# Side-chain changes in a nanobody against a Methylomonas DUF6985 protein

The surface covered by the binder was a patch of helix and loop, mixing hydrophobic and charged side chains, on a DUF6985 domain-containing protein from an unclassified Methylomonas. All structures and binding outcomes were predicted, and none was measured.

Target sequence, possibly one domain of the protein: MLEINQIRVDDDVLSSVINETFLSDSKKIDIFIEAERFDNIDAEVSRFLDAVNYFISHKEGIEKLVIDKAFEYYCDNVLTKKLLYEQVFEITIDPLSLAEEVGRLIRLVKIYIDLETDCPSNMGLSFDCYWDPEHGLGIKLRNLNECEIGGRYCFSIKSHE

Starting nanobody (VHH): QVQLVESGGRLVQTGGSLRLSCAASGDTDNIKFIGWFRQAPGKEREFVAAIDLDNGYTYYADSVAGRFTISRDNAKNTVALQMNSLKPEDTAIYYCAALVLESDGTVTVYWGQGTQVTVSS

Computed backbone of the complex, before any changes:
């Protein structure tokens, strides 16, 4: 669980690093966590801590949702364009027999927390992915049953106009 | 069948800018990628830039990243390549290409006629 003294407070952001397994049973990785600051530092720090600890406490449920959504995305958006990826970008794109196999193609790098809500499950997950190193993969959680999928930055807290 | 018409190729000075345009017509609903390739004299055709029409992601060869920008206008079926900070090494015939994934899983590439870009030193 993250403690308050592990949160870095800057003018623009709250940040921390956690060391956890994600999609891999045997190796812990560093996961960077950021949230854009607004006005009320005490409330913002409390919400940041709640969100990080929500992620840690619900990690298995989040992993399952990520696998299901990333596998769906891979089958619908990557495999259907296999020959295009291979010819244009020189990347080998293979079919996957099991949804869990997609976990070997992605790596969680960063989490973006939305401090404007009281809901600790509202977070954006940013992944490096094998088939698109430039754009990566992003998954925005609403809860353990609902999420959105896109590029690694499409769910960052800072809005793009 | 897909028809592609390029425009905008001309002579420019080193450091200059140029905008190429590609208009797609015909059976455009099944185009998955549209983009630009180029071929300099005595060299093989090389990838320059592409846009994925399903998700809007753009892709660039390393040699042009940061200098060229690909964009589209869905209302006009037009793809443009904005070329900035041009170098003599950018001199080539630029081809628009549309990549179609056929129902049998094969890939068909439709090419435009090409437009000459010449960058003088």

Residues were numbered sequentially along each chain, not by an antibody scheme. Each design was compared with its parent, the best design up to that point. The starting nanobody, which had no reliable predicted pose, was the first parent.

## 1. F33L

F33L replaced an aromatic ring in CDR1 with a smaller aliphatic side chain. Without a parent pose, F33 had no assignable contacts. The modelled interface deteriorated, and the parent was kept. This design could not be placed reliably either, so contacts offered no explanation.

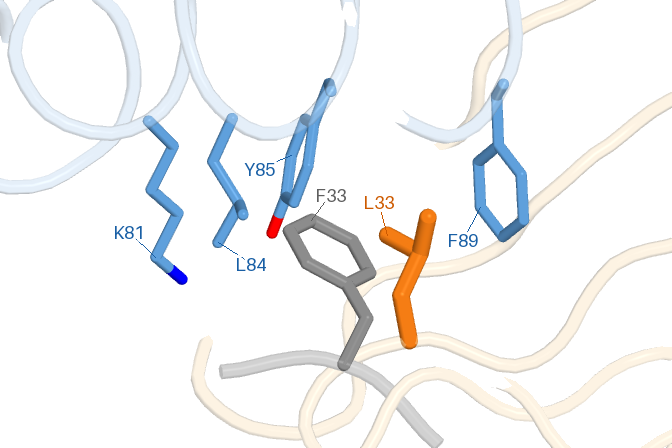
F33L near target K81, L84, Y85 and F89, with the old side chain gray, the new one orange and target residues blue, as in all close-ups. Dashes in these pictures mark polar contacts in a single prediction; the description keeps to bonds found in a majority of the models.

## 2. K32L, T106E and V109L

K32L removed a positive charge from CDR1, while T106E added a negative charge and V109L a longer side chain to CDR3. None of the old residues had defined contacts. The modelled interface improved greatly, and this design became the parent.

L32 lay against target T80 and K81, L109 met target L83, and E106 found no consistent partner. Losing a lysine beside K81 may have relieved repulsion while the leucines added nonpolar contact, but no change was isolated.

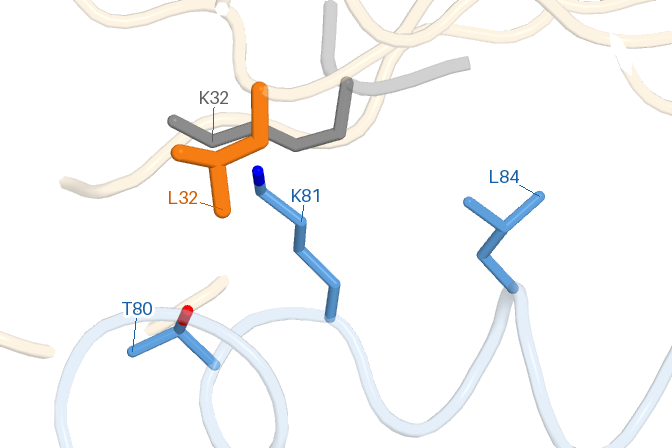
K32L with target T80, K81 and L84.

## 3. L32F, A50G and L99V

L32F enlarged the residue resting on target T80 and K81. A50G removed a CDR2 methyl group that grazed target L84, and L99V shortened a CDR3 residue lightly touching target T80, K81 and L83. The modelled interface deteriorated, and the changes were dropped.

The pose shifted: F32 met K81 and L84, V99 brushed L84, and G50 had no stable contact. Binder F33 gained target V88 and F89, and binder F37 gained V88. However, binder D52, Y57 and Y59 lost their packing with K81, G151 and L84, respectively. These CDR2 losses may have outweighed the gains.

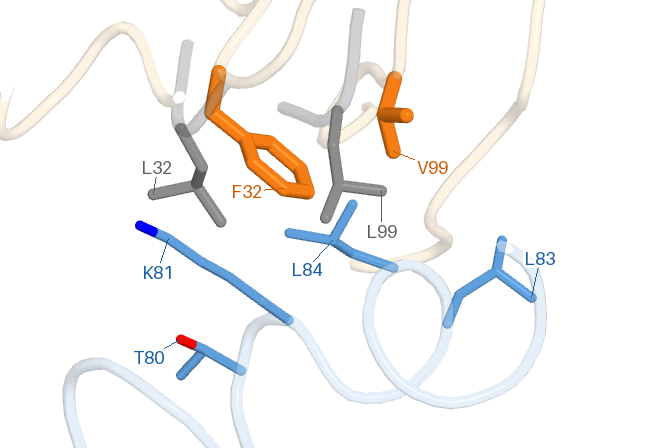
L32F and L99V with target T80, K81, L83 and L84.

## 4. L32I and L99I

L32I and L99I moved each side-chain branch nearer the backbone. L32 had rested on target T80 and K81, and L99 had skimmed those residues and L83. The result was a deterioration of the modelled interface, so both leucines stayed.

I99 settled against L83, but I32 only grazed T80 and K81. Leucine's shape may have suited position 32 better, although the effects were not separated.

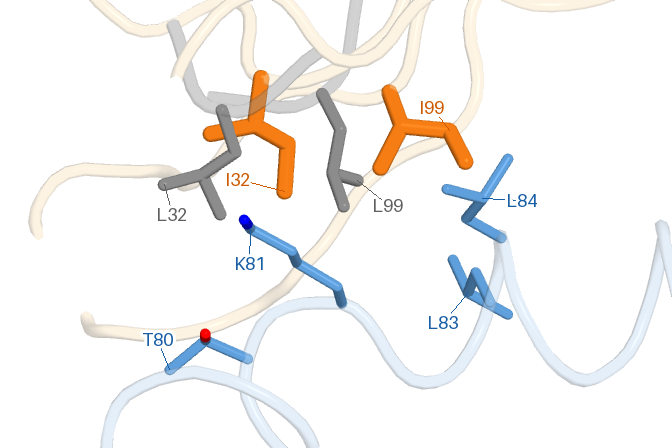
L99I and L32I with target T80, K81, L83 and L84.

## 5. Y59H and V107Y

Y59H altered a CDR2 tyrosine that contacted target L84, V88, F89 and H135 and hydrogen-bonded to target D132. V107Y enlarged a CDR3 residue that brushed target T80. The modelled interface deteriorated sharply, and the parent stood.

No dependable pose remained. Histidine probably could not match tyrosine's combination of hydrophobic surface and a far-reaching hydroxyl, though the bulk at 107 may also have mattered.

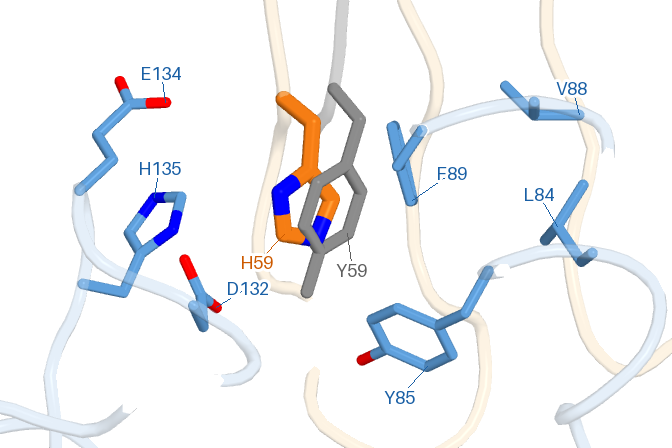
Y59H with target L84, Y85, V88, F89, D132, E134 and H135.

## 6. V107P

V107P put proline into CDR3 where valine had lightly touched target T80. The modelled interface improved, and the change was carried forward.

P107 still only brushed T80, and binder D52 lost its packing against target K81, so contacts did not explain the gain. Proline restricts the backbone and may have favored a suitable loop shape.

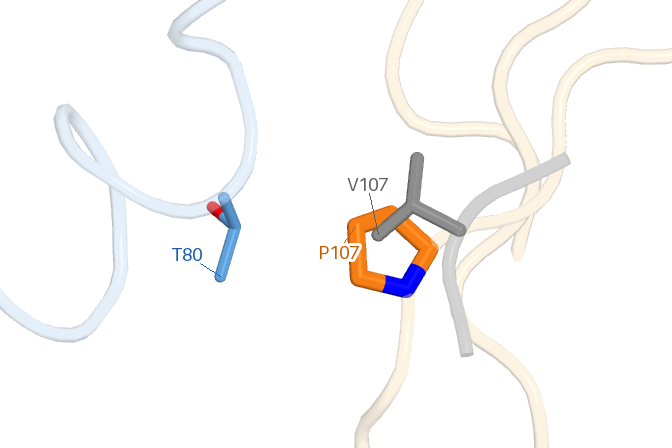
V107P with target T80.

## 7. L32I, F33V and Y57D

L32I and F33V altered the CDR1 residues lying on target T80 and K81 and on target L84, respectively. Y57D replaced a CDR2 ring that contacted target H135 and G151 and hydrogen-bonded to the G151 backbone. A large deterioration of the modelled interface followed, and the design was discarded.

The binder could no longer be placed with confidence. Removing two aromatic rings probably cost packing, and aspartate was likely too short to replace tyrosine's hydrogen bond. The individual costs were unresolved.

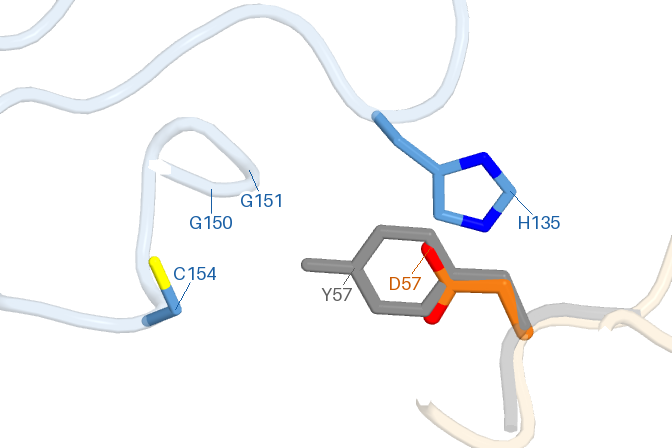
Y57D, overlaid on the parent's pose, with target H135, G150, G151 and C154.

## 8. P107W and L109I

In CDR3, P107W replaced the proline grazing target T80, and L109I reshaped the leucine against target L83. The modelled interface deteriorated severely, leaving the parent in place.

There was no reliable pose. Tryptophan added bulk and removed proline's backbone restraint, while isoleucine may have fitted L83 less well. Either could have been responsible.

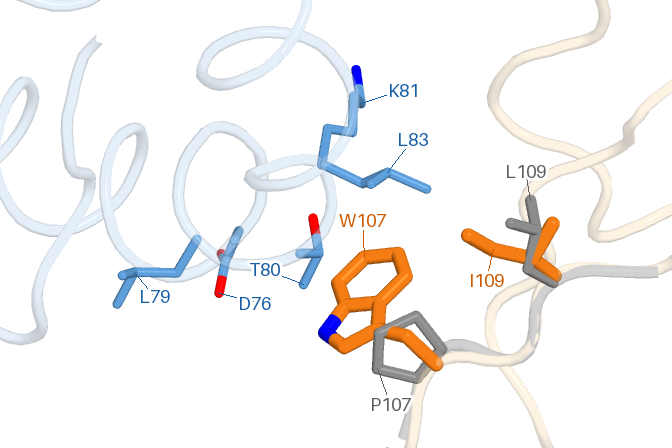
P107W and L109I, overlaid on the parent's pose, with target D76, L79, T80, K81 and L83.

## 9. F33W and A50W

F33W and A50W introduced tryptophans around target L84, which F33 had rested against and A50 had just reached. The modelled interface deteriorated markedly, and neither was kept.

The prediction gave no trustworthy placement. Two large rings directed at the same leucine plausibly overfilled the space.

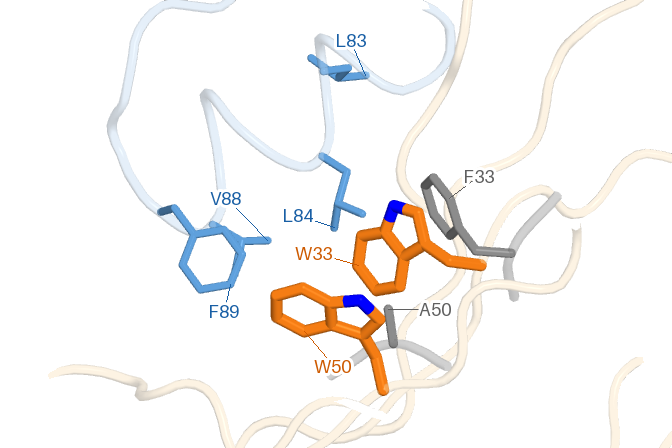
F33W and A50W with target L83, L84, V88 and F89.

## 10. L32I and F33L

L32I and F33L kept CDR1 hydrophobic where L32 met target T80 and K81 and F33 met target L84. The modelled interface deteriorated, and the parent was retained.

I32 held K81 but lost T80, while L33 contacted K81 and L84. The lost T80 contact echoed design 4, and F33L had also been unfavorable alone in design 1, so both changes may have contributed.

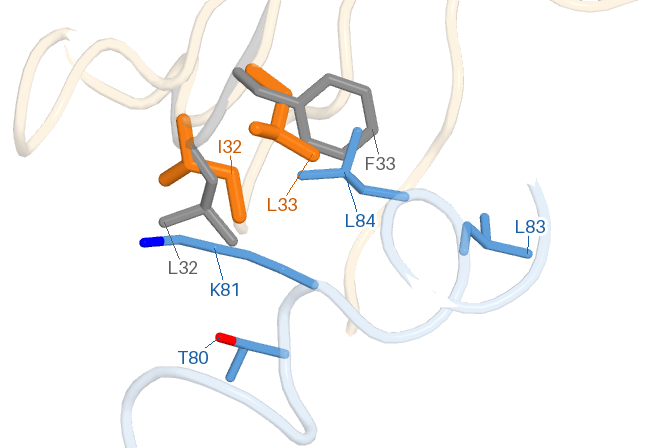
L32I and F33L with target T80, K81, L83 and L84.

## 11. S103D

S103D added a negative charge at a CDR3 position with no consistent target contact. The modelled interface was essentially unchanged, and the parent stayed. D103 also lacked a partner, suggesting that the position tolerated charge because it lay outside the interface.

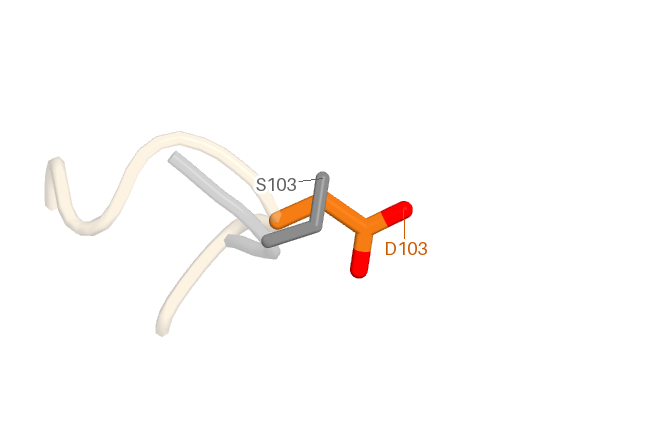
S103D, with no target residue close enough to be drawn.

## 12. L99F, P107R and L109V

L99F, P107R and L109V all fell in CDR3. L99 had skimmed target T80 and K81, P107 had brushed T80, and L109 had rested on target L83. The modelled interface deteriorated greatly, and the changes were dropped.

F99 met L83, while R107 lay against target K82 and L83 and hydrogen-bonded to the backbone of target L79 and T80. However, V109 only grazed L83, and binder L32 lost its packing with T80 and K81. The new contacts apparently did not compensate for the weakened leucine contacts or the lost proline.

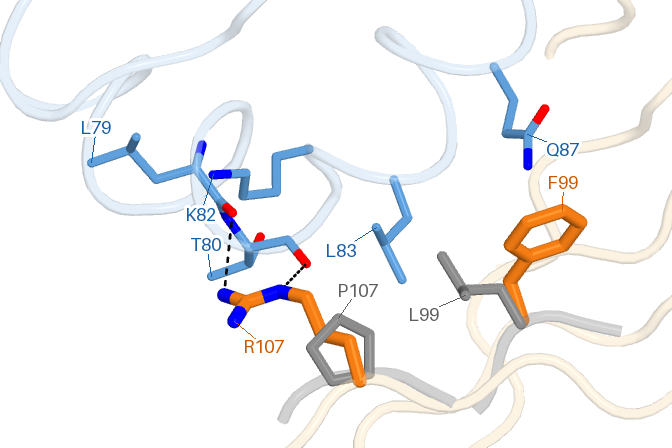
P107R and L99F, with the parent overlaid on the new pose, near target L79, T80, K82, L83 and Q87.

## 13. Y59L and L109F

Y59L removed the ring contacting target L84, V88, F89 and H135, along with its hydrogen bond to target D132. L109F enlarged the residue on target L83. The modelled interface deteriorated steeply, and the parent was kept.

No pose could be assigned reliably. As in design 5, losing a side chain that served both hydrophobic and polar partners was a likely cause, but a second change again prevented firm attribution.

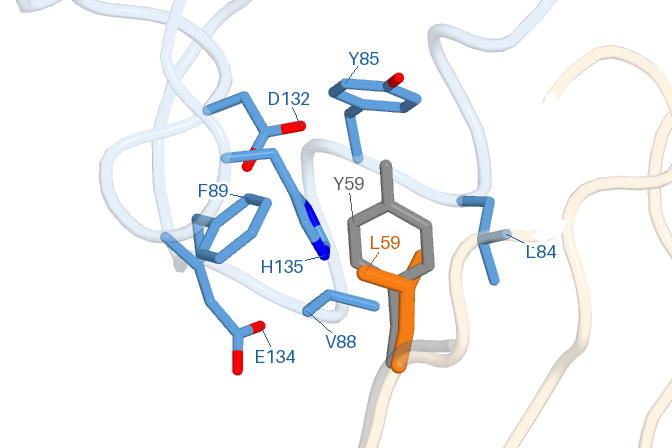
Y59L with target L84, Y85, V88, F89, D132, E134 and H135.

## 14. D29F

D29F exchanged a CDR1 aspartate, which had no stable target contact, for a hydrophobic ring. The modelled interface showed a large deterioration, and D29 was retained.

F29 found no partner either, and binder framework residue F47 lost its packing with target Q87. The contacts did little to explain so large an effect. Aspartate may have supported the CDR1 conformation or the binder's overall charge.

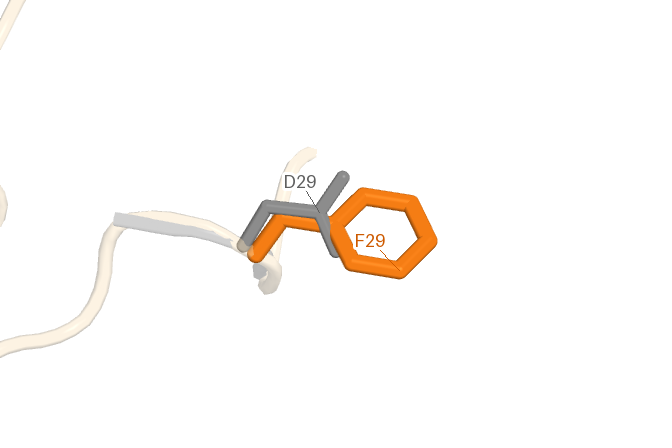
D29F, with the parent overlaid on the new pose and no target residue close enough to be drawn.

## 15. L99G and S103D

L99G removed a CDR3 side chain that lightly touched target T80 and K81, and S103D changed a serine with no regular partner. The modelled interface improved, making this design the parent.

Neither new residue contacted the target consistently. Elsewhere, binder F33 gained target L83, binder D52 regained packing with K81, and binder L101 reached T80, although binder F47 lost target Q87. Because S103D alone had been neutral on the same parent, L99G probably drove the gain, perhaps by letting neighboring residues settle closer.

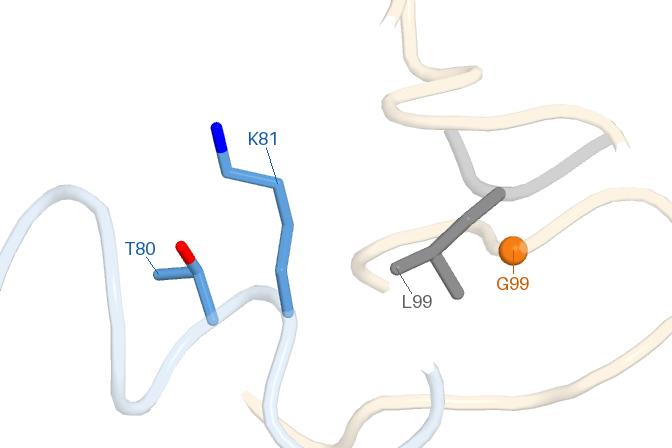
L99G with target T80 and K81.

## 16. L32W and T58S

L32W enlarged the residue on target T80 and K81, while T58S trimmed a CDR2 residue that brushed target E134 and H135. The modelled interface deteriorated substantially, and neither change was adopted.

S58 kept the same light contacts. W32 met K81 and target L84 instead of T80, and binder D54 gained packing with K81. Like phenylalanine in design 3, tryptophan may have fitted poorly beside T80, though its effect was not isolated.

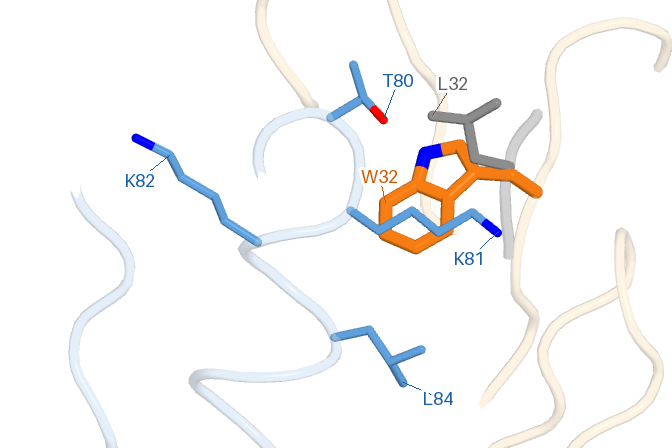
L32W with target T80, K81, K82 and L84.

## 17. F33D and D52Y

F33D put a charge where the ring had lain against target L83 and L84. D52Y replaced a CDR2 aspartate that formed a salt bridge with target K81. The modelled interface deteriorated drastically, and the parent stood.

No credible pose remained. The changes probably mismatched both sites, setting a carboxylate against leucines and depriving the lysine of an acidic partner.

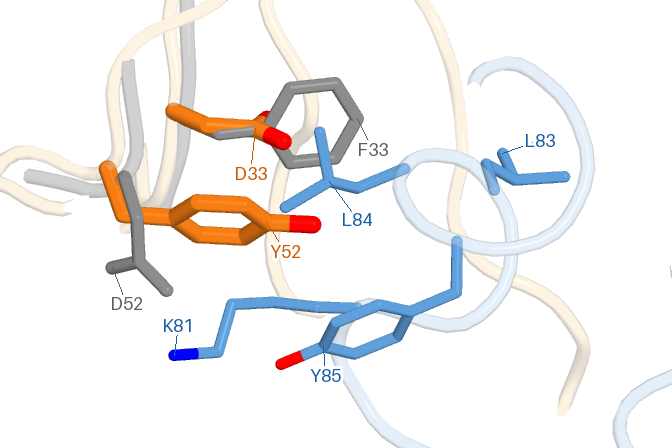
D52Y and F33D, overlaid on the parent's pose, with target K81, L83, L84 and Y85.

## The best design and the target's preferences

Design 15 was the best overall, with a confidently predicted interface that was greatly improved over the start. It carried K32L, L99G, S103D, T106E, V107P and V109L.

Final sequence: QVQLVESGGRLVQTGGSLRLSCAASGDTDNILFIGWFRQAPGKEREFVAAIDLDNGYTYYADSVAGRFTISRDNAKNTVALQMNSLKPEDTAIYYCAAGVLEDDGEPTLYWGQGTQVTVSS

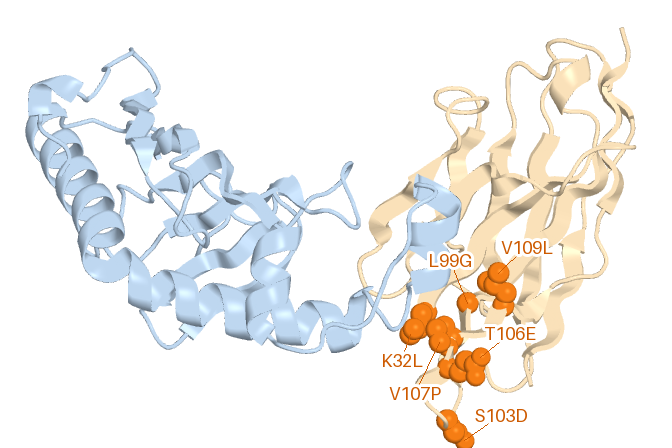
The final complex, with the target pale blue, the binder pale orange and side chains that differ from the start as orange spheres.

The predictions favored hydrophobic cover for the target's helical patch. Binder F33 lay on L83 and L84, binder P107 on K82 and L83, and framework F37 and F47 on Q87 and V88, respectively. Target T80 was met by binder L32 and L101. Target K81 suited both nonpolar contact from L32 and salt bridges from binder D52 and D54.

In CDR2, the models favored tyrosines able to pack and hydrogen-bond at once. Binder Y59 spanned target L84, V88, F89 and H135 while bonding to D132, and binder Y57 lay against H135 and bonded to the G151 backbone. In CDR3, they favored glycine at 99 and proline at 107. Leucine at 109 outperformed designs that replaced it, although it was not among the final design's main contacts.

The predictions argued against isoleucine or aromatic rings at binder position 32, replacing F33 or either CDR2 tyrosine, crowding target L84, and removing the acid at 52. Most of that evidence came from combined changes. D29F, tested alone, showed that adding a hydrophobic ring could be costly in the model even where it made no stable contact with the target.